# Substitutions in an antibody Fv modelled against a Lactobacillus thioredoxin

The binder covers a mixed surface of thiol reductase thioredoxin from Lactobacillus: a short helix and the loop after it, a neighbouring stretch of strand, and charged residues at the margins. The binder is an antibody Fv, with a heavy chain (HC) and a light chain (LC). All structures and binding outcomes here are computed predictions, and none has been checked by experiment.

Target: MNAKKADHLFTKKDRKDRYLYIGRPTCYYCRQYSPVLKDFSKLIKHKLYYLDVSASSKNDSYAFDVLQIPGTPTVMRINNGDVANAWVGGGKSASELYSFLKNN

Starting binder: VH: EVQLVESGGGVVQPGGSLRLSCVASGFTFSGSAMNWVRQAPGKGLEWVAFVWGKGRFKYYAESVRGRFTISRDDSKNTVFLQMDSLRPEDTAIYYCAKGNFVRRGDFLVPALEHWGQGTLVTVSS VL: QSALTQPASVSGSPGQSITISCTGTSSDVGNLYSLSWYRQHPGEAPKAIIFDVSKRPSGISNRFSGSKFGNTASLTISGLQAEDEADYYCAAINQNITWLFGGGTKVTVL

Backbone model:
């Protein structure tokens, strides 16, 4: 997805959880976490949105200048226009990540 | 010159509410992350909350989650901290701090570059 | 959870060098390639003295230096002076995108 579509996730006020992964295909930690994120996407039973910071300068600027994520990979739970929880750097299993992000 | 001026502190009973304000000048406010950091008497620094992205991106310390709300009004260069259900352990000087982030590859290097002088909140019966 | 451990106090004589440690316990003093240090004189607001492990903001004396090895960051004050007597805090952003502060170190100049 592009930066505009990612930003639109924050305009939703319906109190439904949405999950955003921010990463880059050539990032070492992102590549290591890719299998976990595939399983995680099955656990959330909804689309895992993906912002690829390497796809354009606008995606990169949105991730690092607007959202100011500490680094890649980052996985966010977005609810009611806010970041409800987030995790950076990988290292959690898919079920641990899901449990962590659901707990606010 | 960067200036951050906090206001709204005072004495309140447990269970009460206060709203802190921090008026900023000397930088592009809308492009900056804003923080509240508190310090209880005789104690260390404790980060409280952070807001960015026109108020969409709000992060809270666990100790205040659900009780405090950070917000901003970019037209007034002001960041707010609404403090509800106040407890004696919330007694502290509350500092407003401007975050700065320097990009390094796939990482941001954060710092709390500029600090206000603080406003005192006392929660006692 | 506090993941940043600092000694409660460090002392030195004028002209000496002292070092303050900041050690992560579970993940991540170094996981962001970043740690910052703040000095606070009594009755004053904190001031950033080191960011990005070792970089000094403009106006900060080169007597202050920072380094990192493994899970421990260090602030070194060389040529210790009376005005260096203050509290010093390390800080970093955790993997859940929250700030962590160390407990602080009181520096005493003897």
């Amino acid at each position: 997805m592009n930066a505009k579509k990612a930003d639109h996730l924050f305009t939703k006020k319906d109190r439904k959880d949405r999950y955003l992964y921010i990463g880059r295909p050539t990032c070492y930690y992102c590549r290591q976490y890719s299998p976990v994120l595939k399983d995680f996407s099955k656990l959330i039973k909804h689309k895992l949105y993906y912002l690829d910071v390497s796809a354009s300068s606008k995606n990169d600027s949105y991730a690092f200048d607007v959202l100011q994520i500490p680094g890649t990979p980052t996985v966010m739970r977005i609810n009611n226009g806010d970041v409800a929880n987030a995790w950076v750097g990988g290292g959690k299993s898919a079920s641990e990540l899901y449990s962590f992000l659901k707990n606010n | 010159e960067v200036q951050l001026v906090e206001s709204g502190g005072g004495v309140v009973q447990p269970g009460g509410s206060l709203r802190l304000s921090c008026v900023a000048s000397g930088f592009t406010f809308s492009g900056s992350a804003m923080n509240w950091v508190r310090q209880a008497p005789g104690k260390g620094l404790e980060w409280v909350a952070f807001v960015w992205g026109k108020g969409r991106f709000k992060y809270y310390a666990e100790s205040v989650r659900g009780r405090f709300t950070i917000s901003r009004d970019d037209s007034k260069n002001t960041v707010f901290l609404q403090m509800d259900s106040l407890r004696p352990e919330d007694t502290a000087i509350y500092y407003c701090a401007k975050g700065n982030f320097v990009r390094r590859g796939d990482f941001l290097v954060p710092a709390l570059e500029h600090w206000g002088q603080g406003t005192l909140v006392t929660v006692s019966s | 959870q506090s993941a940043l451990t600092q000694p409660a106090s460090v002392s030195g004589s004028p002209g000496q060098s002292i070092t303050i440690s900041c050690t992560g316990t579970s993940s991540d003093v170094g996981n962001l390639y970043s740690l910052s240090w703040y000095r606070q004189h009594p009755g004053e607001a904190p001031k950033a003295i080191i960011f990005d492990v070792s970089k000094r903001p403009s106006g900060i004396s080169n007597r202050f230096s920072g380094s990192k090895f493994g899970n421990t960051a260090s602030l070194t004050i060389s040529g210790l002076q009376a005005e260096d007597e203050a509290d010093y805090y390390c800080a970093a952003i955790n993997q859940n995108i929250t700030w962590l502060f160390g407990g602080g170190t009181k520096v005493t100049v003897l």

Residues are numbered sequentially along each chain, not by an antibody scheme. Binder residues carry HC or LC, and unprefixed residues belong to the target. Each round modifies the baseline, the best design up to that point.

At the start, CDR-H2 spans Asp7, Phe10, Leu67, Gln68 and Val83. CDR-H3 lies along Phe64 to Thr72, with salt bridges to Arg24 and Asp60, while CDR-L3 follows the strand from Ala86 to Val88.

## The helix and loop around Phe64

In round 1, with HC W52N + R103F, the predicted hold on the target loosens sharply. HC Trp52 had rested against Leu67 and Gln68, and HC Arg103 had paired with Asp60 while leaning on Phe64. Asparagine offers less surface and phenylalanine no charge, but the variant has no reliable pose, so neither loss can be singled out.

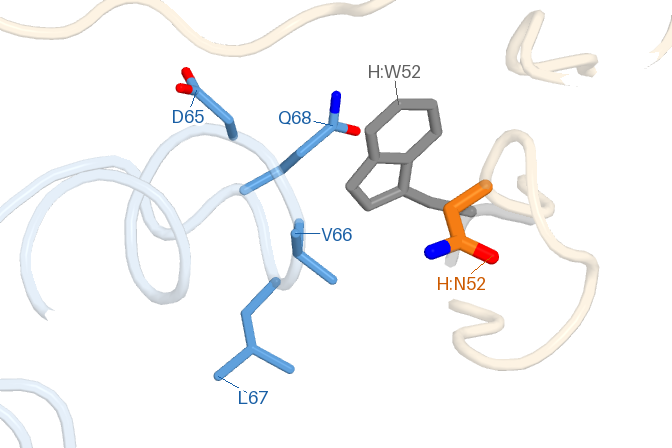
HC W52N beside Val66, Leu67 and Gln68, with the old side chain gray, the new one orange and target residues blue. These views use one predicted model apiece and draw its polar contacts as dashes; the text follows the consensus of the predictions, so the two can differ.

The HC D106L variant of round 2 is a weaker predicted binder than the baseline. Aspartate at this CDR-H3 position forms a salt bridge with Arg24 and a backbone hydrogen bond with Thr72. Leucine only lies against Arg24, apparently giving up both polar interactions for nothing in return.

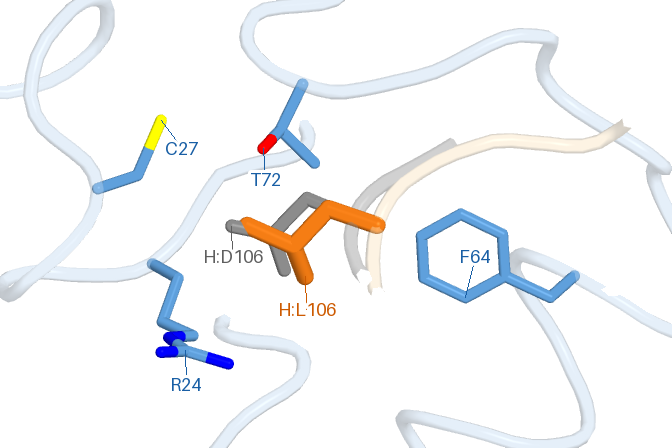
HC D106L with Arg24, Cys27, Phe64 and Thr72.

With HC L108N in round 3, predicted affinity rises. Leucine packed against Phe64, Gln68 and Ile69. Asparagine keeps the Phe64 contact and the main-chain bond to Pro70, and adds hydrogen bonds to the backbone of Phe64 and Ile69. A small amide probably suits this site because it satisfies backbone groups that a hydrocarbon can only cover. HC L108N enters the baseline.

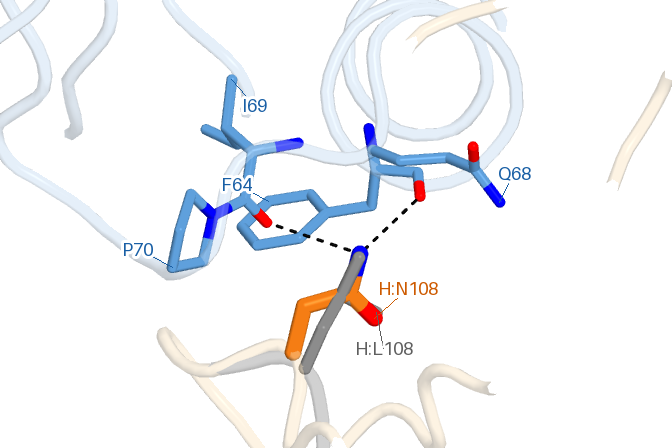
HC L108N with Phe64, Gln68, Ile69 and Pro70.

## The Leu67 and Arg24 flanks

In round 4, the HC G53K + F57Q variant should bind about as well as the baseline. In CDR-H2, HC Lys53 only grazes Val66, much as glycine did. HC Gln57 trades the ring's contacts with Val83 and Ala86 for one with Leu67, seemingly an even exchange. Neither substitution is kept.

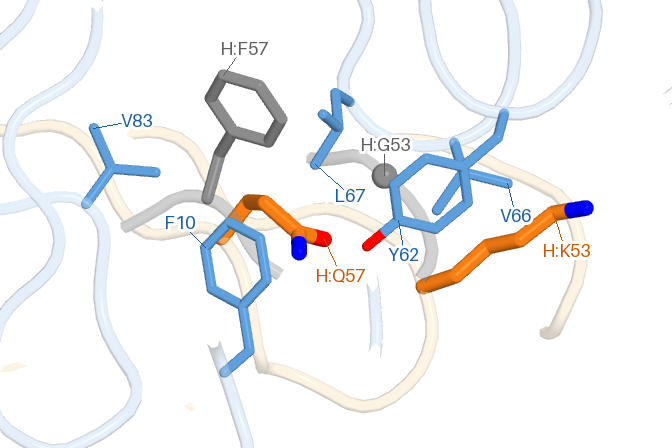
HC F57Q and G53K near Val66, Leu67 and Val83, with the old binder overlaid on the new pose.

In round 5, HC G31S + W52D + G55F is detrimental to predicted binding. HC Ser31 lacks the backbone hydrogen bond that glycine made to Gln68, and HC Asp52 loses the indole's packing on Gln68 and Ile69. HC Phe55 hardly reaches Asp82. The looser fit around Gln68 is a plausible cause.

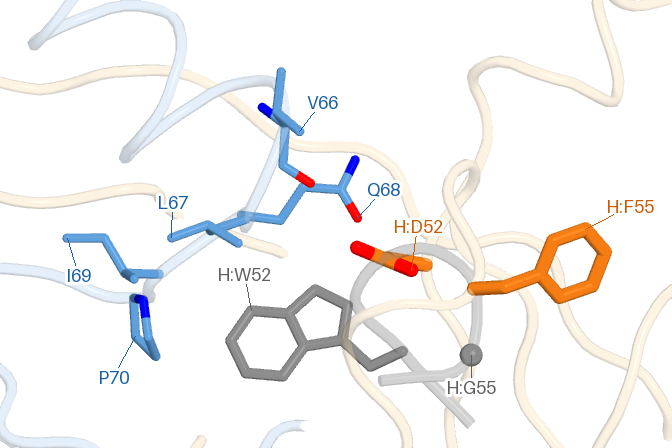
HC W52D and G55F with Leu67, Gln68 and Ile69.

With HC D106Y in round 6, the modelled hold is essentially unchanged. Tyrosine gives up the Arg24 salt bridge and the Thr72 bond, as leucine did, but its ring reaches Val53 and Phe64 as well as Arg24. The wider packing appears to repay the loss. The baseline keeps aspartate.

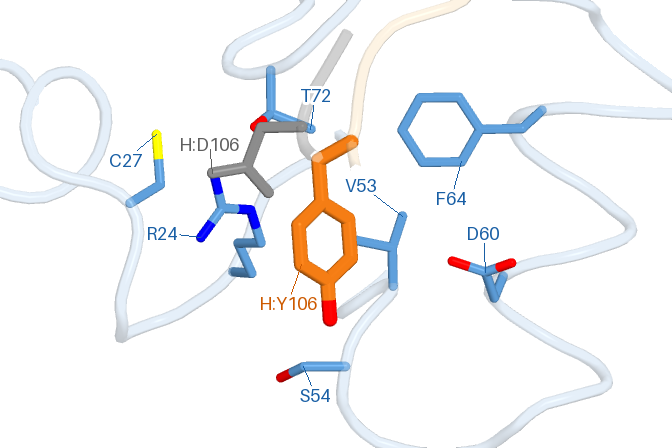
HC D106Y with Arg24, Val53, Phe64 and Thr72.

The HC G53K variant of round 7 is no different from the baseline in predicted binding. Glycine only brushed Val66 and Leu67, whereas lysine hydrogen-bonds to the backbone of Asp65. Such a bond from a flexible side chain may be worth little, and the substitution is set aside.

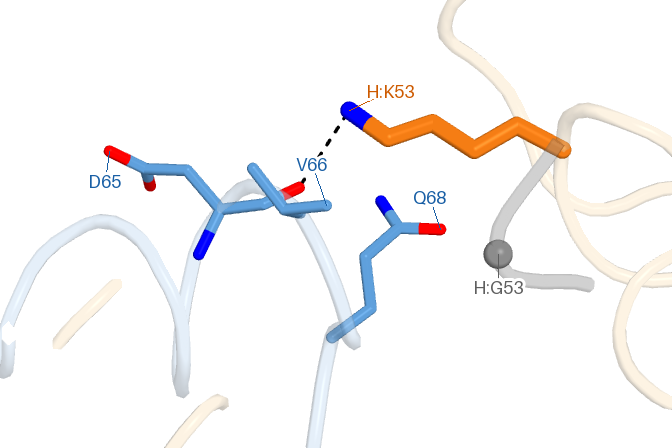
HC G53K near Asp65, Val66 and Gln68, with the old binder overlaid on the new pose.

With HC R56K + F101A + D106Q in round 8, predicted affinity falls steeply. HC Lys56 keeps its charge but not the arginine's Asp7 salt bridge, Phe10 packing or Val83 backbone bond. HC Ala101 scarcely reaches Gln68, where phenylalanine packed, and HC Gln106 touches Arg24 without a charge to pair with it. Three sites weaken together, so their shares are unknown.

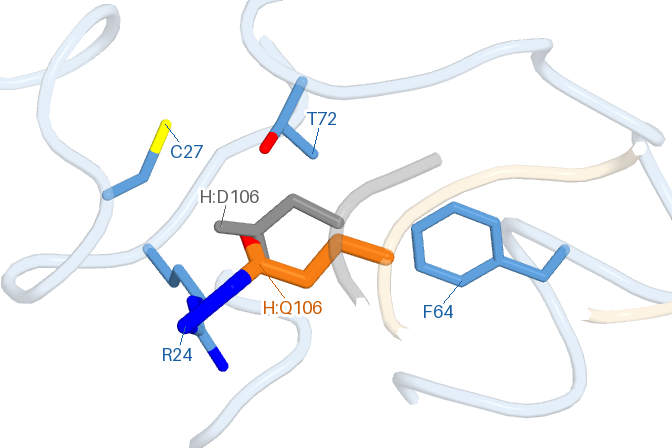
HC D106Q with Arg24, Cys27, Phe64 and Thr72.

## The Trp87 strand and the adjoining loops

In round 9, the LC N96I variant should bind less tightly than the baseline. Asparagine in CDR-L3 touched Trp87 and Phe100, while isoleucine keeps only Trp87. The pose shifts, bringing HC Phe57 onto Ile69 and Pro70 and detaching HC Arg56 from Asp7, Phe10 and Val83. The branched side chain may fit poorly enough to disturb the other chain's contacts.

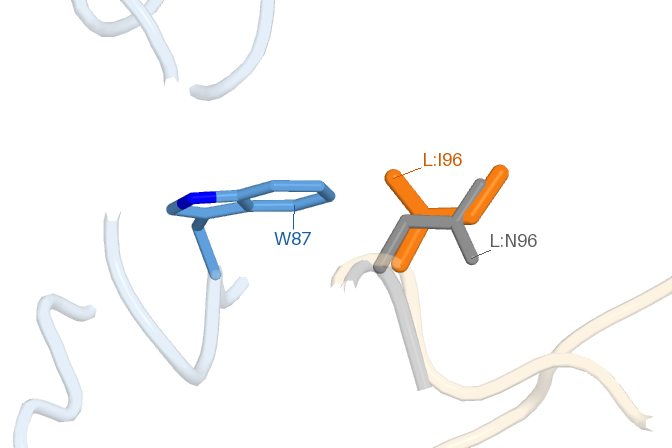
LC N96I beside Trp87, with the old binder overlaid on the new pose.

In round 10, HC D106Y + F107Y + LC N96G is beneficial to predicted binding. HC Tyr106 again packs on Arg24, Val53 and Phe64. HC Tyr107 stays marginal, like the phenylalanine before it, and LC Gly96 largely withdraws from Trp87 and Phe100. In the framework, HC Arg65 gains contact with Asn104. Because HC D106Y alone was neutral, the gain presumably needs at least one of its partners, though the contacts do not show which. All three join the baseline.

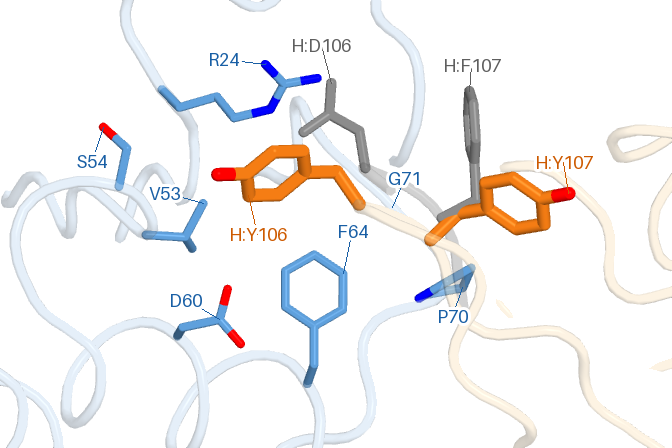
HC D106Y and F107Y with Arg24, Val53, Phe64 and Pro70.

With HC A33S + W52S + LC Q95I in round 11, the predicted hold loosens greatly. LC Gln95 had packed on Trp87 and Val88 and hydrogen-bonded to the backbone of Val88 and Gly90. Isoleucine, which has no amide, meets Tyr29 instead, and in the shifted pose LC Ile97 leaves Pro70 and Val88. HC Ser33 remains marginal and HC Ser52 still touches Gln68. Release of the strand is a likely contributor, although it is not isolated.

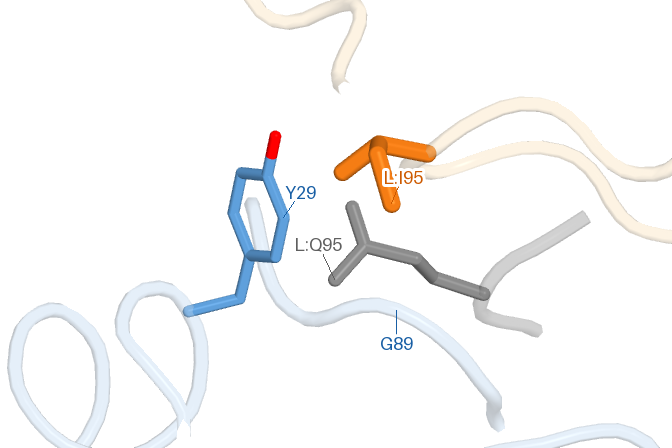
LC Q95I with Tyr29 and Gly89, the old binder overlaid on the new pose.

The HC A33Y + R56Q + Y106E variant of round 12 is a much weaker predicted binder than the baseline. HC Gln56 loses Asp7 and Phe10, and HC Tyr33 finds no lasting partner. In a shifted pose, HC Glu106 leaves Val53 and Phe64 for Cys27 and the Tyr28 backbone. It touches Arg24 but forms no salt bridge, so restoring a negative charge does not restore the aspartate's interaction.

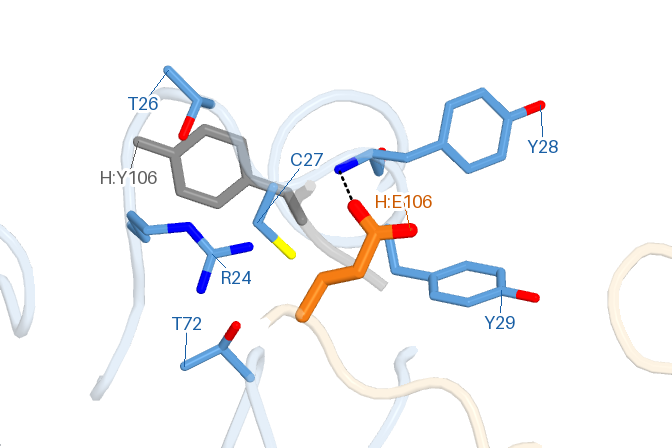
HC Y106E with Arg24, Cys27 and Tyr28, the old binder overlaid on the new pose.

## Heavy-chain loops from Asp60 to Pro70

With HC G31E + Y107I + N108P in round 13, predicted affinity drops markedly. Proline has neither a side-chain amide nor a backbone NH, and the hydrogen bonds of HC Asn108 to Phe64, Ile69 and Pro70 all disappear. HC Glu31 and HC Ile107 lose what slight contact their predecessors had. The binder shifts, and HC Arg56 leaves Asp7 and Phe10. The result fits a central role for HC Asn108 without proving it.

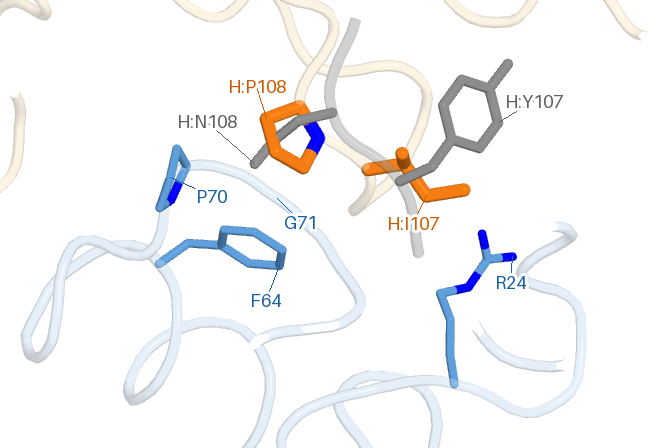
HC N108P and Y107I near Phe64, Pro70 and Gly71, with the old binder overlaid on the new pose.

In round 14, the HC G53K variant should bind less tightly than the present baseline. Neither glycine nor lysine has a persistent target contact here, so the contacts do not explain the decline. The same substitution was neutral in round 7, which suggests that its effect depends on the surrounding sequence.

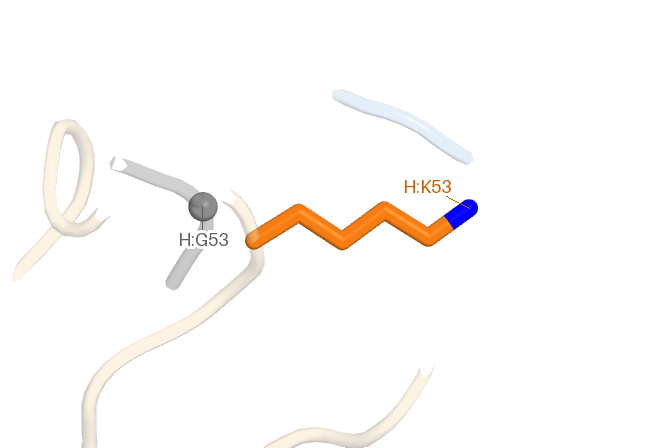
HC G53K, with no target residue near enough to be drawn.

In round 15, HC R103T + Y107K + N108L is strongly detrimental to predicted binding. HC Thr103 loses Asp60 and Phe64, and the previously marginal position 107 takes over the Asp60 salt bridge as HC Lys107. HC Leu108 moves to Asp65, abandoning the bonds to Phe64, Ile69 and Pro70. The shifted binder also loses packing on Phe10, Val53 and Gln68, so a relocated salt bridge appears insufficient to preserve the fit.

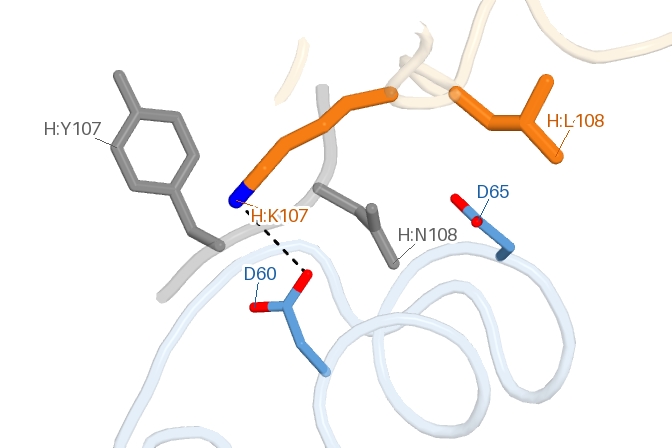
HC N108L and Y107K with Asp60 and Asp65, the old binder overlaid on the new pose.

With HC W52H + R103W + Y107V in round 16, the predicted hold is far looser. The substitutions replace the indole on Gln68, the arginine on Asp60 and Phe64, and a peripheral tyrosine. No trustworthy pose emerges. As in round 1, HC Trp52 and HC Arg103 change together, leaving their separate roles unresolved.

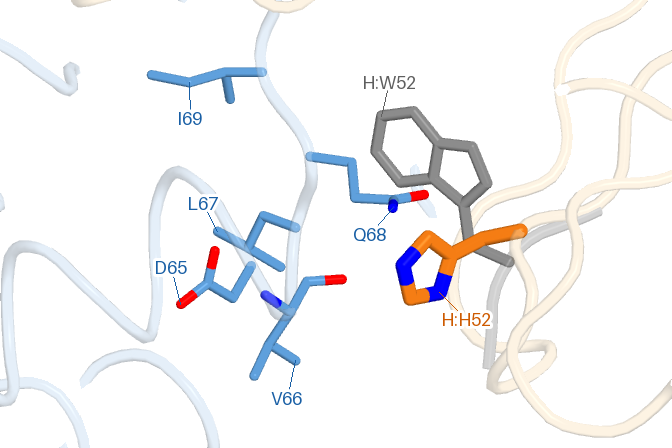
HC W52H with Val66, Leu67, Gln68 and Ile69.

## The Val83 and Asn85 side

The HC F57Q + LC T98R variant of round 17 is a stronger predicted binder than the baseline. HC Gln57 retains the phenylalanine's contact with Val83, packs on Leu67 and hydrogen-bonds to its backbone. LC Thr98 had no stable contact, whereas the longer arginine reaches Asn85 and Asn104 with hydrogen bonds. HC F57Q brought no gain in round 4, which hints at a role for the arginine, but the background differs and either substitution could contribute. Both are kept.

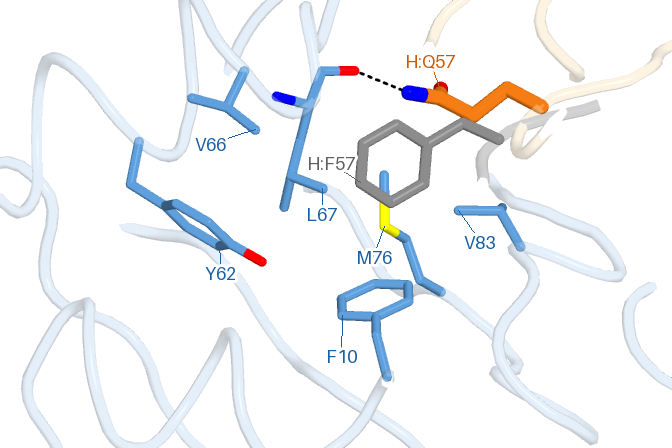
HC F57Q with Phe10, Leu67 and Val83.

## The interface as a whole

The round 17 design is the best overall, with a confidently modelled interface and much stronger predicted binding than the start. It carries HC F57Q + D106Y + F107Y + L108N and LC N96G + T98R.

Final binder: VH: EVQLVESGGGVVQPGGSLRLSCVASGFTFSGSAMNWVRQAPGKGLEWVAFVWGKGRQKYYAESVRGRFTISRDDSKNTVFLQMDSLRPEDTAIYYCAKGNFVRRGYYNVPALEHWGQGTLVTVSS VL: QSALTQPASVSGSPGQSITISCTGTSSDVGNLYSLSWYRQHPGEAPKAIIFDVSKRPSGISNRFSGSKFGNTASLTISGLQAEDEADYYCAAINQGIRWLFGGGTKVTVL

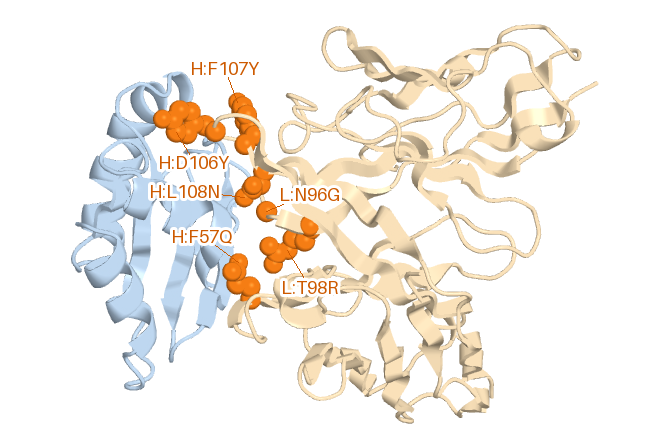
The whole final complex, with the target pale blue, the binder pale orange and side chains that differ from the start as orange spheres.

The predictions favor side chains that hydrogen-bond to the target's backbone. The clearest case is asparagine at HC 108, against Phe64, Ile69 and Pro70, the only substitution to improve predicted binding on its own. Glutamines at HC 57 and LC 95 play a similar part at Leu67 and at Val88 and Gly90.

Around these, the favored design keeps arginine at HC 56 for Asp7 and Phe10 and at HC 103 for Asp60 and Phe64, and adds another at LC 98 for Asn85 and Asn104. HC Trp52 covers Gln68, and LC Ile97 packs on Pro70 and Val88. At HC 106, Arg24 accepts either an aspartate that pairs with it or a tyrosine broad enough to reach Val53 and Phe64.

The predictions argue against leucine at HC 106 and isoleucine at LC 96, and lysine at HC 53 offers no benefit. Every variant that replaces HC Trp52, HC Arg56, HC Arg103, HC Asn108 or LC Gln95 also loses predicted affinity. Those losses all come with other substitutions, so they support keeping these residues without showing how much each contributes.